# Reading a Designed Interface: Mutations Against YcnE

The target is the putative monooxygenase YcnE from Vibrio, possibly a single domain of it. The binder is a 91-residue minibinder.

Target sequence: MSQFCLIAEIQAHQGKAEAIEAQLKILVEASRKEEGCVAYELYRDETKADLFIMREIWASEQVLEQHQQTAHFQNFVAVAEKENLMASLVARPLTLVV

Starting binder sequence: RFVFEAYDAATGELLYSIDLNALPEEGSGRTHEYKWFAPDGRFFYRALIEGYRISPRAERLVDRIAELVAADLDPDEIEAEVREAHAEIAR

The two are predicted to dock like this:
Amino acid sequence: MSQFCLIAEIQAHQGKAEAIEAQLKILVEASRKEEGCVAYELYRDETKADLFIMREIWASEQVLEQHQQTAHFQNFVAVAEKENLMASLVARPLTLVV
Amino acid sequence: RFVFEAYDAATGELLYSIDLNALPEEGSGRTHEYKWFAPDGRFFYRALIEGYRISPRAERLVDRIAELVAADLDPDEIEAEVREAHAEIAR
């Protein structure tokens, strides 16, 4: 009941999709090792160009906040900002139905 | 609560903040966060919206902001356009 579910929609800037995918793969590998990471799955949308979707389930919202303070998360943010990889980032919380 | 912020990407300086609360949300709930990054990497923008559902008026404004950032307008131009759109939508 306390799990926090979300999707993050990450739009790459034109020409940056391969670069951000590489960085997102590094983030996935490290994030899956975190205590409290229930699911961390990266998808690439088949219709919208250069759109990535991360499906995330955390043991709690507090655990998600801790994830955002990790070195590997901060490194992803730093690289994405330095190289201007993302056009947008939208976090969409979800309620589990079944 | 609905707030729109613009930042200098190199320094992290807040350039301005716009209170868009005239587009009220029904009930409190989850915070929805939107971030946009200028194509040249010089600026980024952030919107925070509290509410169980994002109202159609708030969605219209979010869509407009996305268009403005993608059009690579300067932060001052975006500020003016967002304030105008907010006033129009809030009527």

The site centers on an edge of the target running from A87 to P93, a strand with mostly small or greasy side chains. Around it lie F4 on another strand, the acidic E61 on a helix, and the loop residues H13, N84 and M86. The binder lays its own strand, residues 33 to 37, alongside this edge, with loops at both ends.

No experiment stands behind what follows: the structures and the effects on binding are all a model's predictions. Each mutant is compared with the current lead, which at first is the starting design.

## E33D, F37A, A38S

Q: E33 and F37 sit on the binder's edge strand, and A38 begins the next loop. What happens when E33 becomes shorter, F37 shrinks to alanine and A38 gains a hydroxyl?

A: The predicted effect is negative, and the lead stays. In the lead, F37 packs on the target's M86, A87 and S88, while the backbones of all three residues hydrogen-bond to the target. The mutant's pose is too uncertain to read new contacts. Losing the bulky F37 ring is a likely contributor, though the three mutations are not separated.

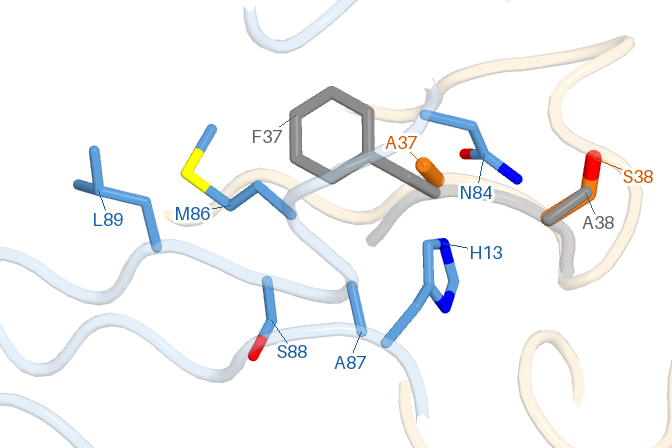
Close-up of F37A and A38S near the target's H13, N84 and M86 to L89, with the old side chains gray, the new ones orange and the target's residues blue. Throughout, dashed lines are the polar contacts of just the one model drawn; the text counts only contacts that most of the models share.

## R30K, F37Q, P39F

Q: R30 lies in the loop before the strand, P39 in the loop after it. What if R30 keeps its charge as lysine, F37 turns polar and P39 becomes aromatic?

A: Predicted binding is much reduced, so none of this is kept. R30 packs on the target's F4 and P93 and forms a salt bridge with E61; P39 hydrogen-bonds to N84 through its backbone. No reliable arrangement emerges for the mutant. Polar glutamine probably suits the greasy surface around M86 less well than phenylalanine.

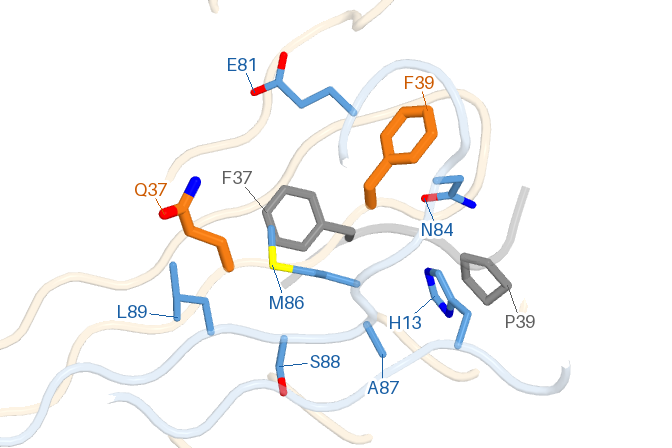
Close-up of F37Q and P39F, laid onto the earlier design's pose, near the target's H13, N84 and M86 to L89.

## R30Y, W36H, G41Q

Q: What if R30 becomes tyrosine, W36 on the strand becomes histidine, and G41 in the following loop gains a polar side chain?

A: A large predicted loss follows, and the current lead is unchanged. W36 and G41 make only light contact with the target, at A87 and S88 and at N84 respectively, whereas R30 is a true anchor. The mutant's own contacts cannot be trusted. Tyrosine lacks the positive charge that pairs with E61, which may account for part of the loss.

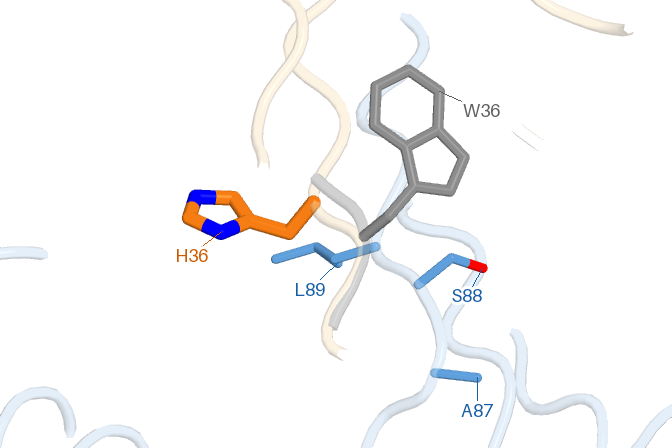
Close-up of W36H, laid onto the earlier design's pose, near the target's A87, S88 and L89.

## Y34A, A38V, G41Y

Q: Y34 is on the edge strand. What if it is cut to alanine while A38 and G41 both grow?

A: This combination is computed to be strongly unfavorable and is dropped. Y34 packs on the target's V90, and A38 hydrogen-bonds to H13 and N84 through its backbone. With no dependable pose for the mutant, the cause stays open; alanine offers far less surface to V90, and that may matter.

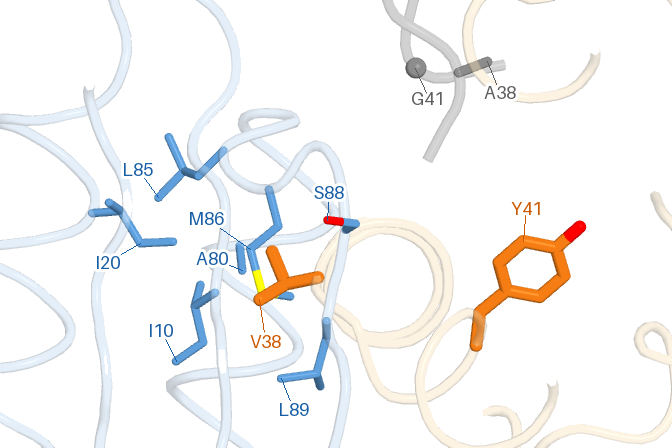
Close-up of G41Y and A38V, laid onto the earlier design's pose, near the target's L85, M86, S88 and L89.

## Y34T, A38L, P39S

Q: What if Y34 becomes threonine, A38 becomes leucine and P39 becomes serine?

A: Again the predicted loss is large, and the lead holds. Y34's packing on V90 and the backbone bonds of A38 and P39 to the target's loops are all put at risk, but the model does not settle on a replacement arrangement. Threonine's smaller side chain is one plausible weakness, and bulky leucine in a tight loop is another.

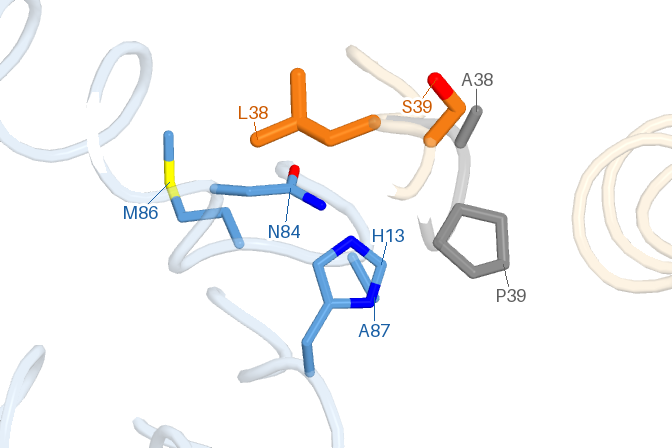
Close-up of A38L and P39S, laid onto the earlier design's pose, near the target's H13, N84, M86 and A87.

## R30Q, E33D, W36V

Q: What if R30 loses its charge but stays polar, E33 shortens again and W36 becomes valine?

A: Predicted binding is far weaker, so the mutant is set aside. The lead has R30's salt bridge to the target's E61 and a backbone pairing between E33 and A91. What replaces them is unclear. Glutamine carries no charge to answer E61, a reasonable partial explanation.

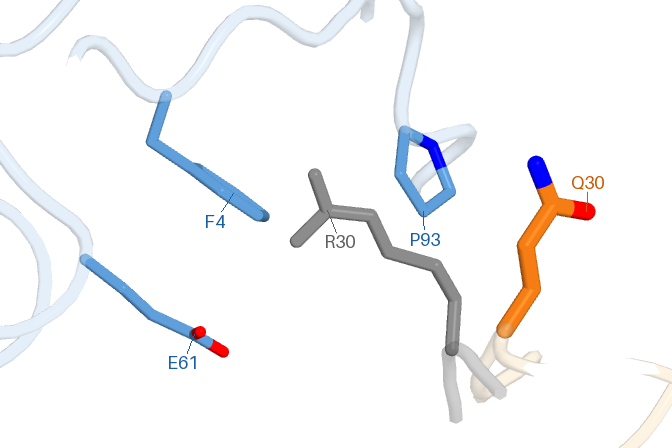
Close-up of R30Q, laid onto the earlier design's pose, near the target's F4, E61 and P93.

## A38S, D40S

Q: Both mutations fall in the loop after the strand. What do two serines do there?

A: The mutant is computed to be unfavorable, and the lead remains. This time the pose is readable. S38 now only brushes H13 and N84, where A38 makes backbone hydrogen bonds; position 40 touches N84 lightly before and after. Nearby, F37 loses its packing on A87 and S88. The loop may have shifted slightly, but the contacts do not say which serine is responsible.

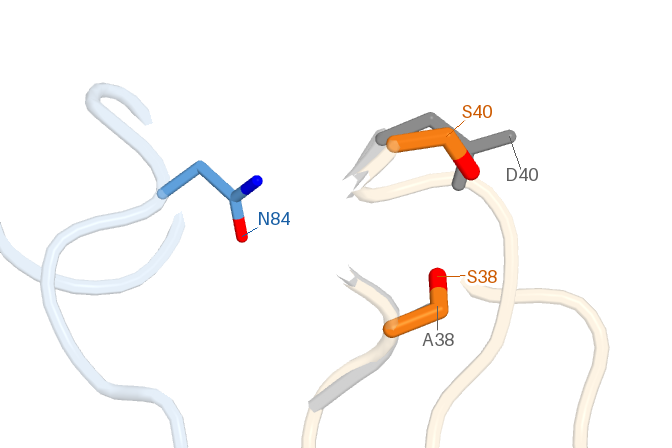
Close-up of A38S and D40S near the target's N84.

## R30H, K35L, Y52P

Q: What if R30 becomes histidine, K35 on the strand becomes leucine, and Y52, in a loop away from the target, becomes proline?

A: The predicted effect is negative, and nothing is carried forward. H30 still packs on F4 and P93 but loses the salt bridge to E61. L35 keeps its backbone pairing with L89 yet loses its side-chain packing there, and F37 no longer packs on S88. The weaker charge pairing is one likely cost; Y52P could also disturb the binder's own fold.

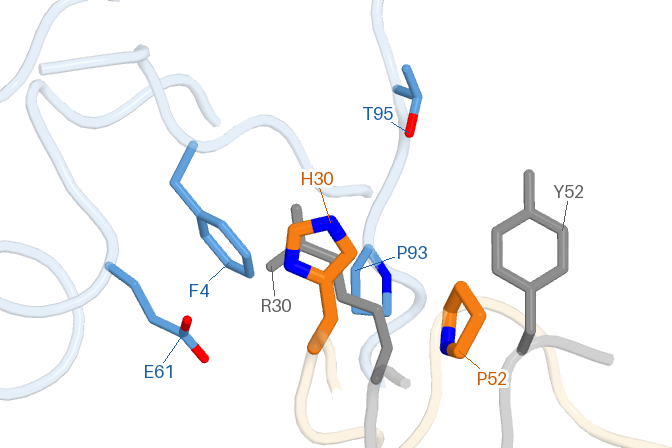
Close-up of R30H and Y52P near the target's F4, E61, P93 and T95.

## R30M, K35N, P39T

Q: What if R30 becomes greasy methionine, K35 becomes short, polar asparagine and P39 becomes threonine?

A: The predicted loss is large, leaving the lead in place. K35 both pairs with the target's L89 through its backbone and packs on it. The mutant's contacts are too uncertain to describe. Asparagine probably covers greasy L89 poorly, and methionine cannot pair with E61's charge.

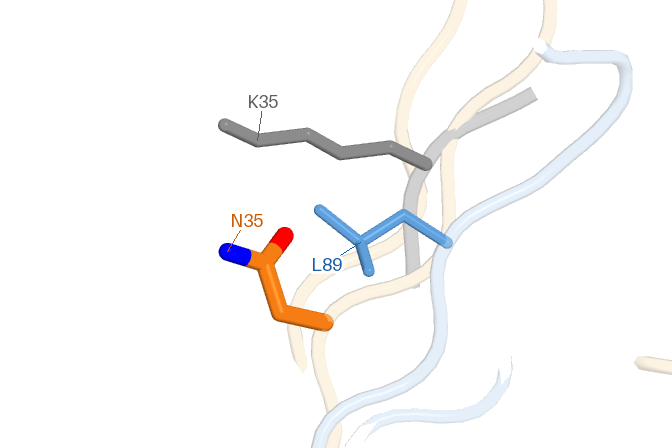
Close-up of K35N, laid onto the earlier design's pose, near the target's L89.

## A9K, A38S

Q: A9 sits in a loop that makes no steady contact with the target. What if it becomes lysine while A38 becomes serine?

A: Predicted binding is improved, and both mutations enter the current lead. K9's side chain packs on the target's E81 and hydrogen-bonds to its backbone. S38 keeps the backbone bonds to H13 and N84. F37 gives up packing on A87 and S88, while W36 now packs on S88. A long, positive side chain beside an acidic residue is a sensible source of the gain, though A38S is not tested alone.

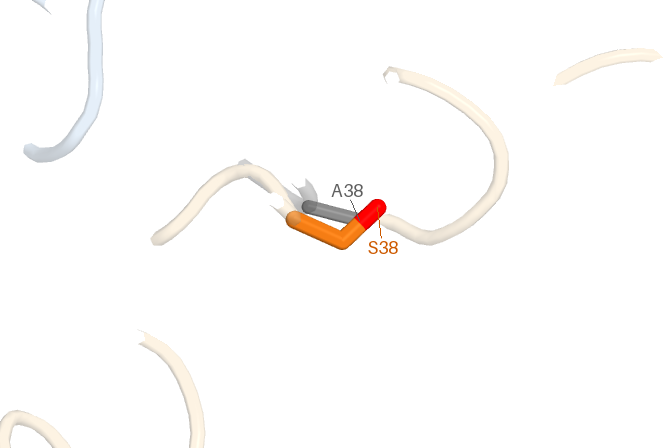
Close-up of A38S, where no target residue is close enough to be drawn.

## K9M, F37M

Q: What if the new K9 and the aromatic F37 both become methionine, flexible and uncharged?

A: The predicted effect is strongly negative, and the lead keeps K9 and F37. M9 still packs on E81 but loses the hydrogen bond. M37 retains its backbone bonds, yet its packing moves from M86 to H13, and S38 loses its bond to N84. Methionine may simply be a poorer substitute for lysine's charge and phenylalanine's ring.

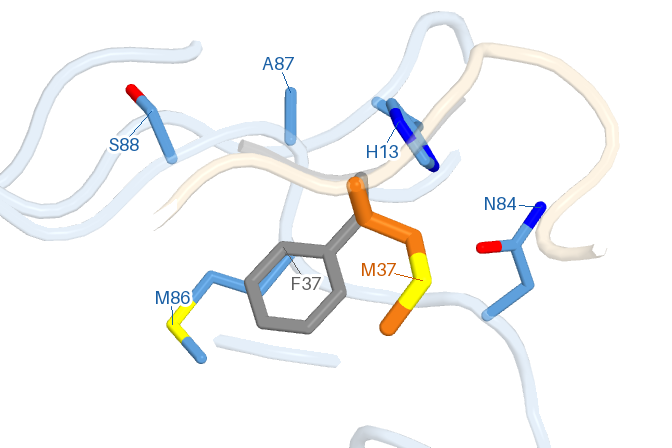
Close-up of F37M near the target's H13, N84, M86, A87 and S88.

## R30H, T31P, H32P

Q: What if the loop leading into the strand becomes histidine followed by two prolines?

A: There is a predicted gain, and all three mutations join the lead. In the previous lead, R30 packs only on P93; H30 packs on both F4 and P93 and hydrogen-bonds to E61. P31 and P32 lightly touch the A91 to P93 stretch. Prolines stiffen loops, which may help hold H30 in place, but their share of the gain is unknown.

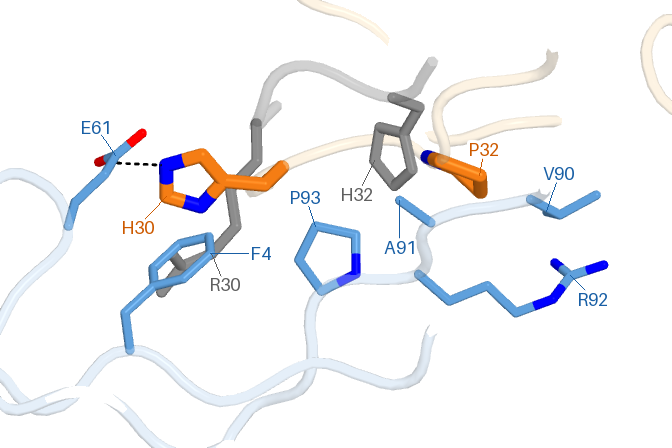
Close-up of R30H and H32P near the target's F4, E61 and V90 to P93.

## K35L, V62L, A66G

Q: K35L returns, now with V62L and A66G on a binder helix that does not contact the target. What happens?

A: The trio is computed to be favorable and is carried forward. L35 keeps both the backbone pairing with L89 and the packing on it. A greasy side chain suits greasy L89, but the contact pattern is unchanged, and the helix mutations may contribute through the binder's fold.

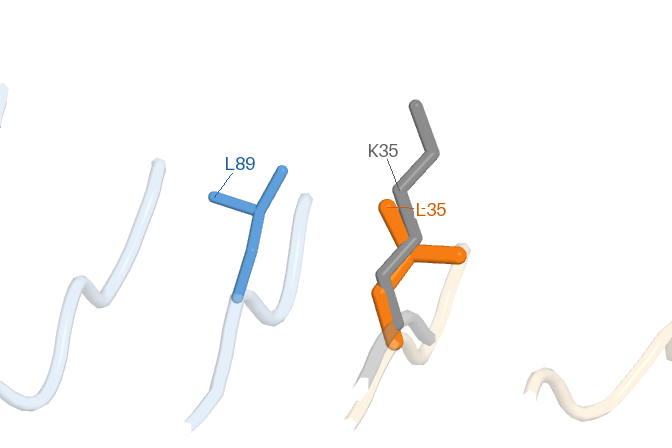
Close-up of K35L near the target's L89.

## P24A, S55T, L61I

Q: What can three mutations do when none of the positions steadily touches the target?

A: Predicted binding improves, and all three are kept. Neither the old nor the new residues make a steady contact, so the interface does not explain the result. An effect on the binder's own folding is possible but unproven.

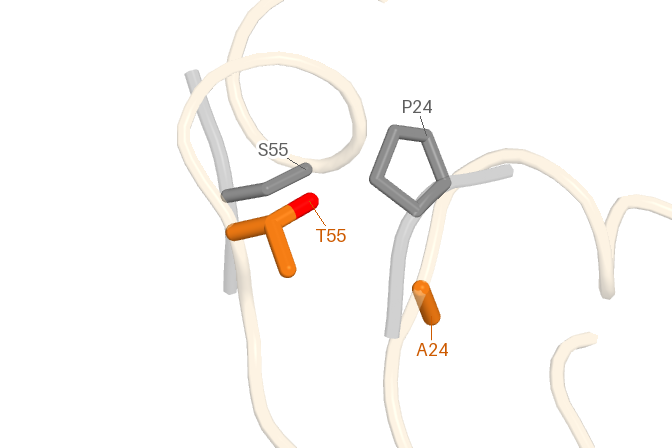
Close-up of P24A and S55T, where no target residue is close enough to be drawn.

## Y34K, L35Q, F37H

Q: What if three neighboring strand residues all become more polar?

A: A large predicted loss results, and the lead stands. K34 still packs on V90, and Q35 still pairs with and packs on L89. H37, however, loses its backbone bond to H13, K9 loses its hydrogen bond to E81, and S38 loses its bond to N84. Polar side chains probably fit this greasy strip less well, even where contact survives.

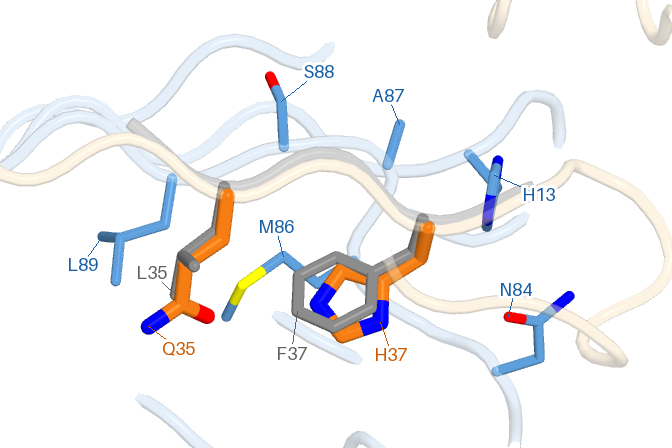
Close-up of F37H and L35Q near the target's H13, N84 and M86 to L89.

## K9A, P31T, E33L

Q: What if K9 returns to alanine, P31 becomes threonine and E33 becomes leucine?

A: The predicted effect is negative, so the lead is unaltered. A9 merely grazes E81, without lysine's hydrogen bond. L33 keeps its backbone pairing with A91, and position 31 touches P93 lightly either way. The backbone bonds from F37 to H13 and from S38 to N84 also vanish. Losing lysine's reach and charge is a likely part of the cost.

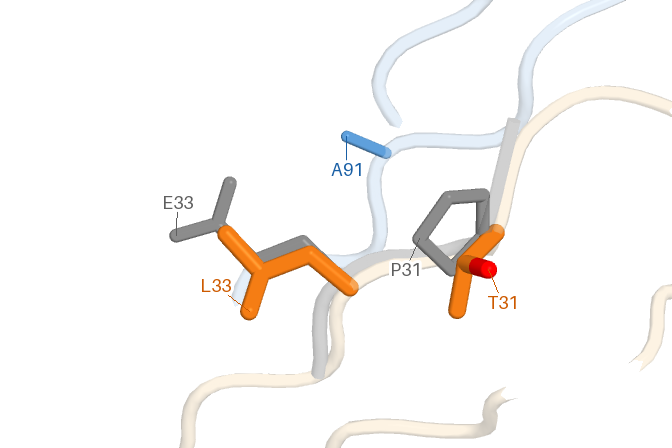
Close-up of E33L and P31T near the target's A91.

## H30W, E33P

Q: What if H30 becomes a large tryptophan and E33, on the strand, becomes proline?

A: Predicted binding is sharply reduced, and the lead is retained. W30 only grazes E61, losing H30's packing on F4 and P93. P33 loses the pairing with A91. Proline cannot make the usual strand backbone bonds, a probable reason for at least part of the damage.

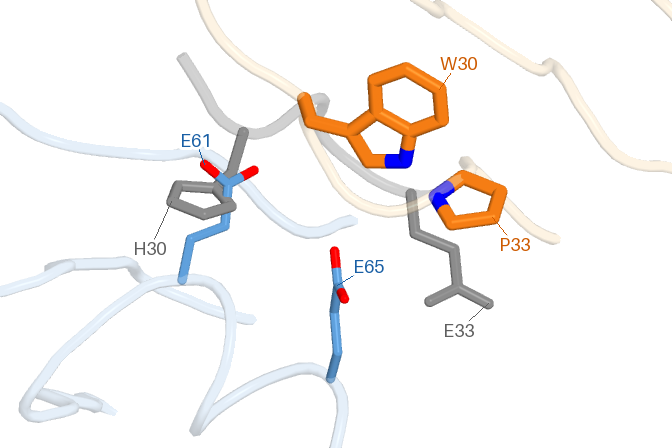
Close-up of H30W and E33P, with the earlier binder laid onto the new pose, near the target's E61 and E65.

## The overall best

The best design is the lead completed by P24A, S55T and L61I. It also carries A9K, R30H, T31P, H32P, K35L, A38S, V62L and A66G, and its predicted gain over the starting design is large.

Final binder sequence: RFVFEAYDKATGELLYSIDLNALAEEGSGHPPEYLWFSPDGRFFYRALIEGYRITPRAERILDRIGELVAADLDPDEIEAEVREAHAEIAR

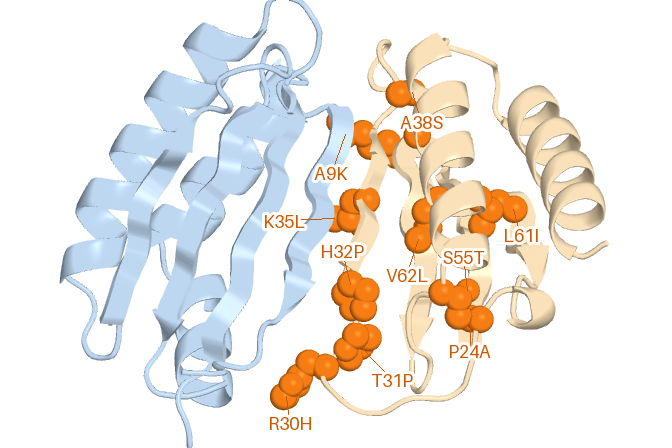
The whole final complex, with the target pale blue, the binder pale orange, and the side chains that differ from the start shown as orange spheres.

## What this target wants from a binder

The predictions favor a strand that pairs, backbone to backbone, with the target's A87, L89 and A91 through positions 37, 35 and 33. Proline at 33 is best avoided, and no tested replacement for E33 comes out ahead.

Position 37 favors phenylalanine: alanine, glutamine, methionine and histidine all appear in losing mutants. Position 34 favors tyrosine against V90, and 36 favors tryptophan. At 35, leucine suits L89, though it appears in one loss as well as one gain; asparagine and glutamine appear only in losses.

At the loop before the strand, position 30 should reach F4, P93 and E61 together. Histidine does so in the final design, but its earlier loss shows that its surroundings matter. Charge alone is not a guarantee, since lysine there also belongs to a losing mutant.

In the loop after the strand, small residues at 38 and proline at 39 are the safer choices for keeping the backbone bonds near H13 and N84; serine at 38 has mixed results. Position 9 favors lysine, which can reach E81. Because nearly all these mutations are tested in groups, each preference is a lead to follow, not a settled rule.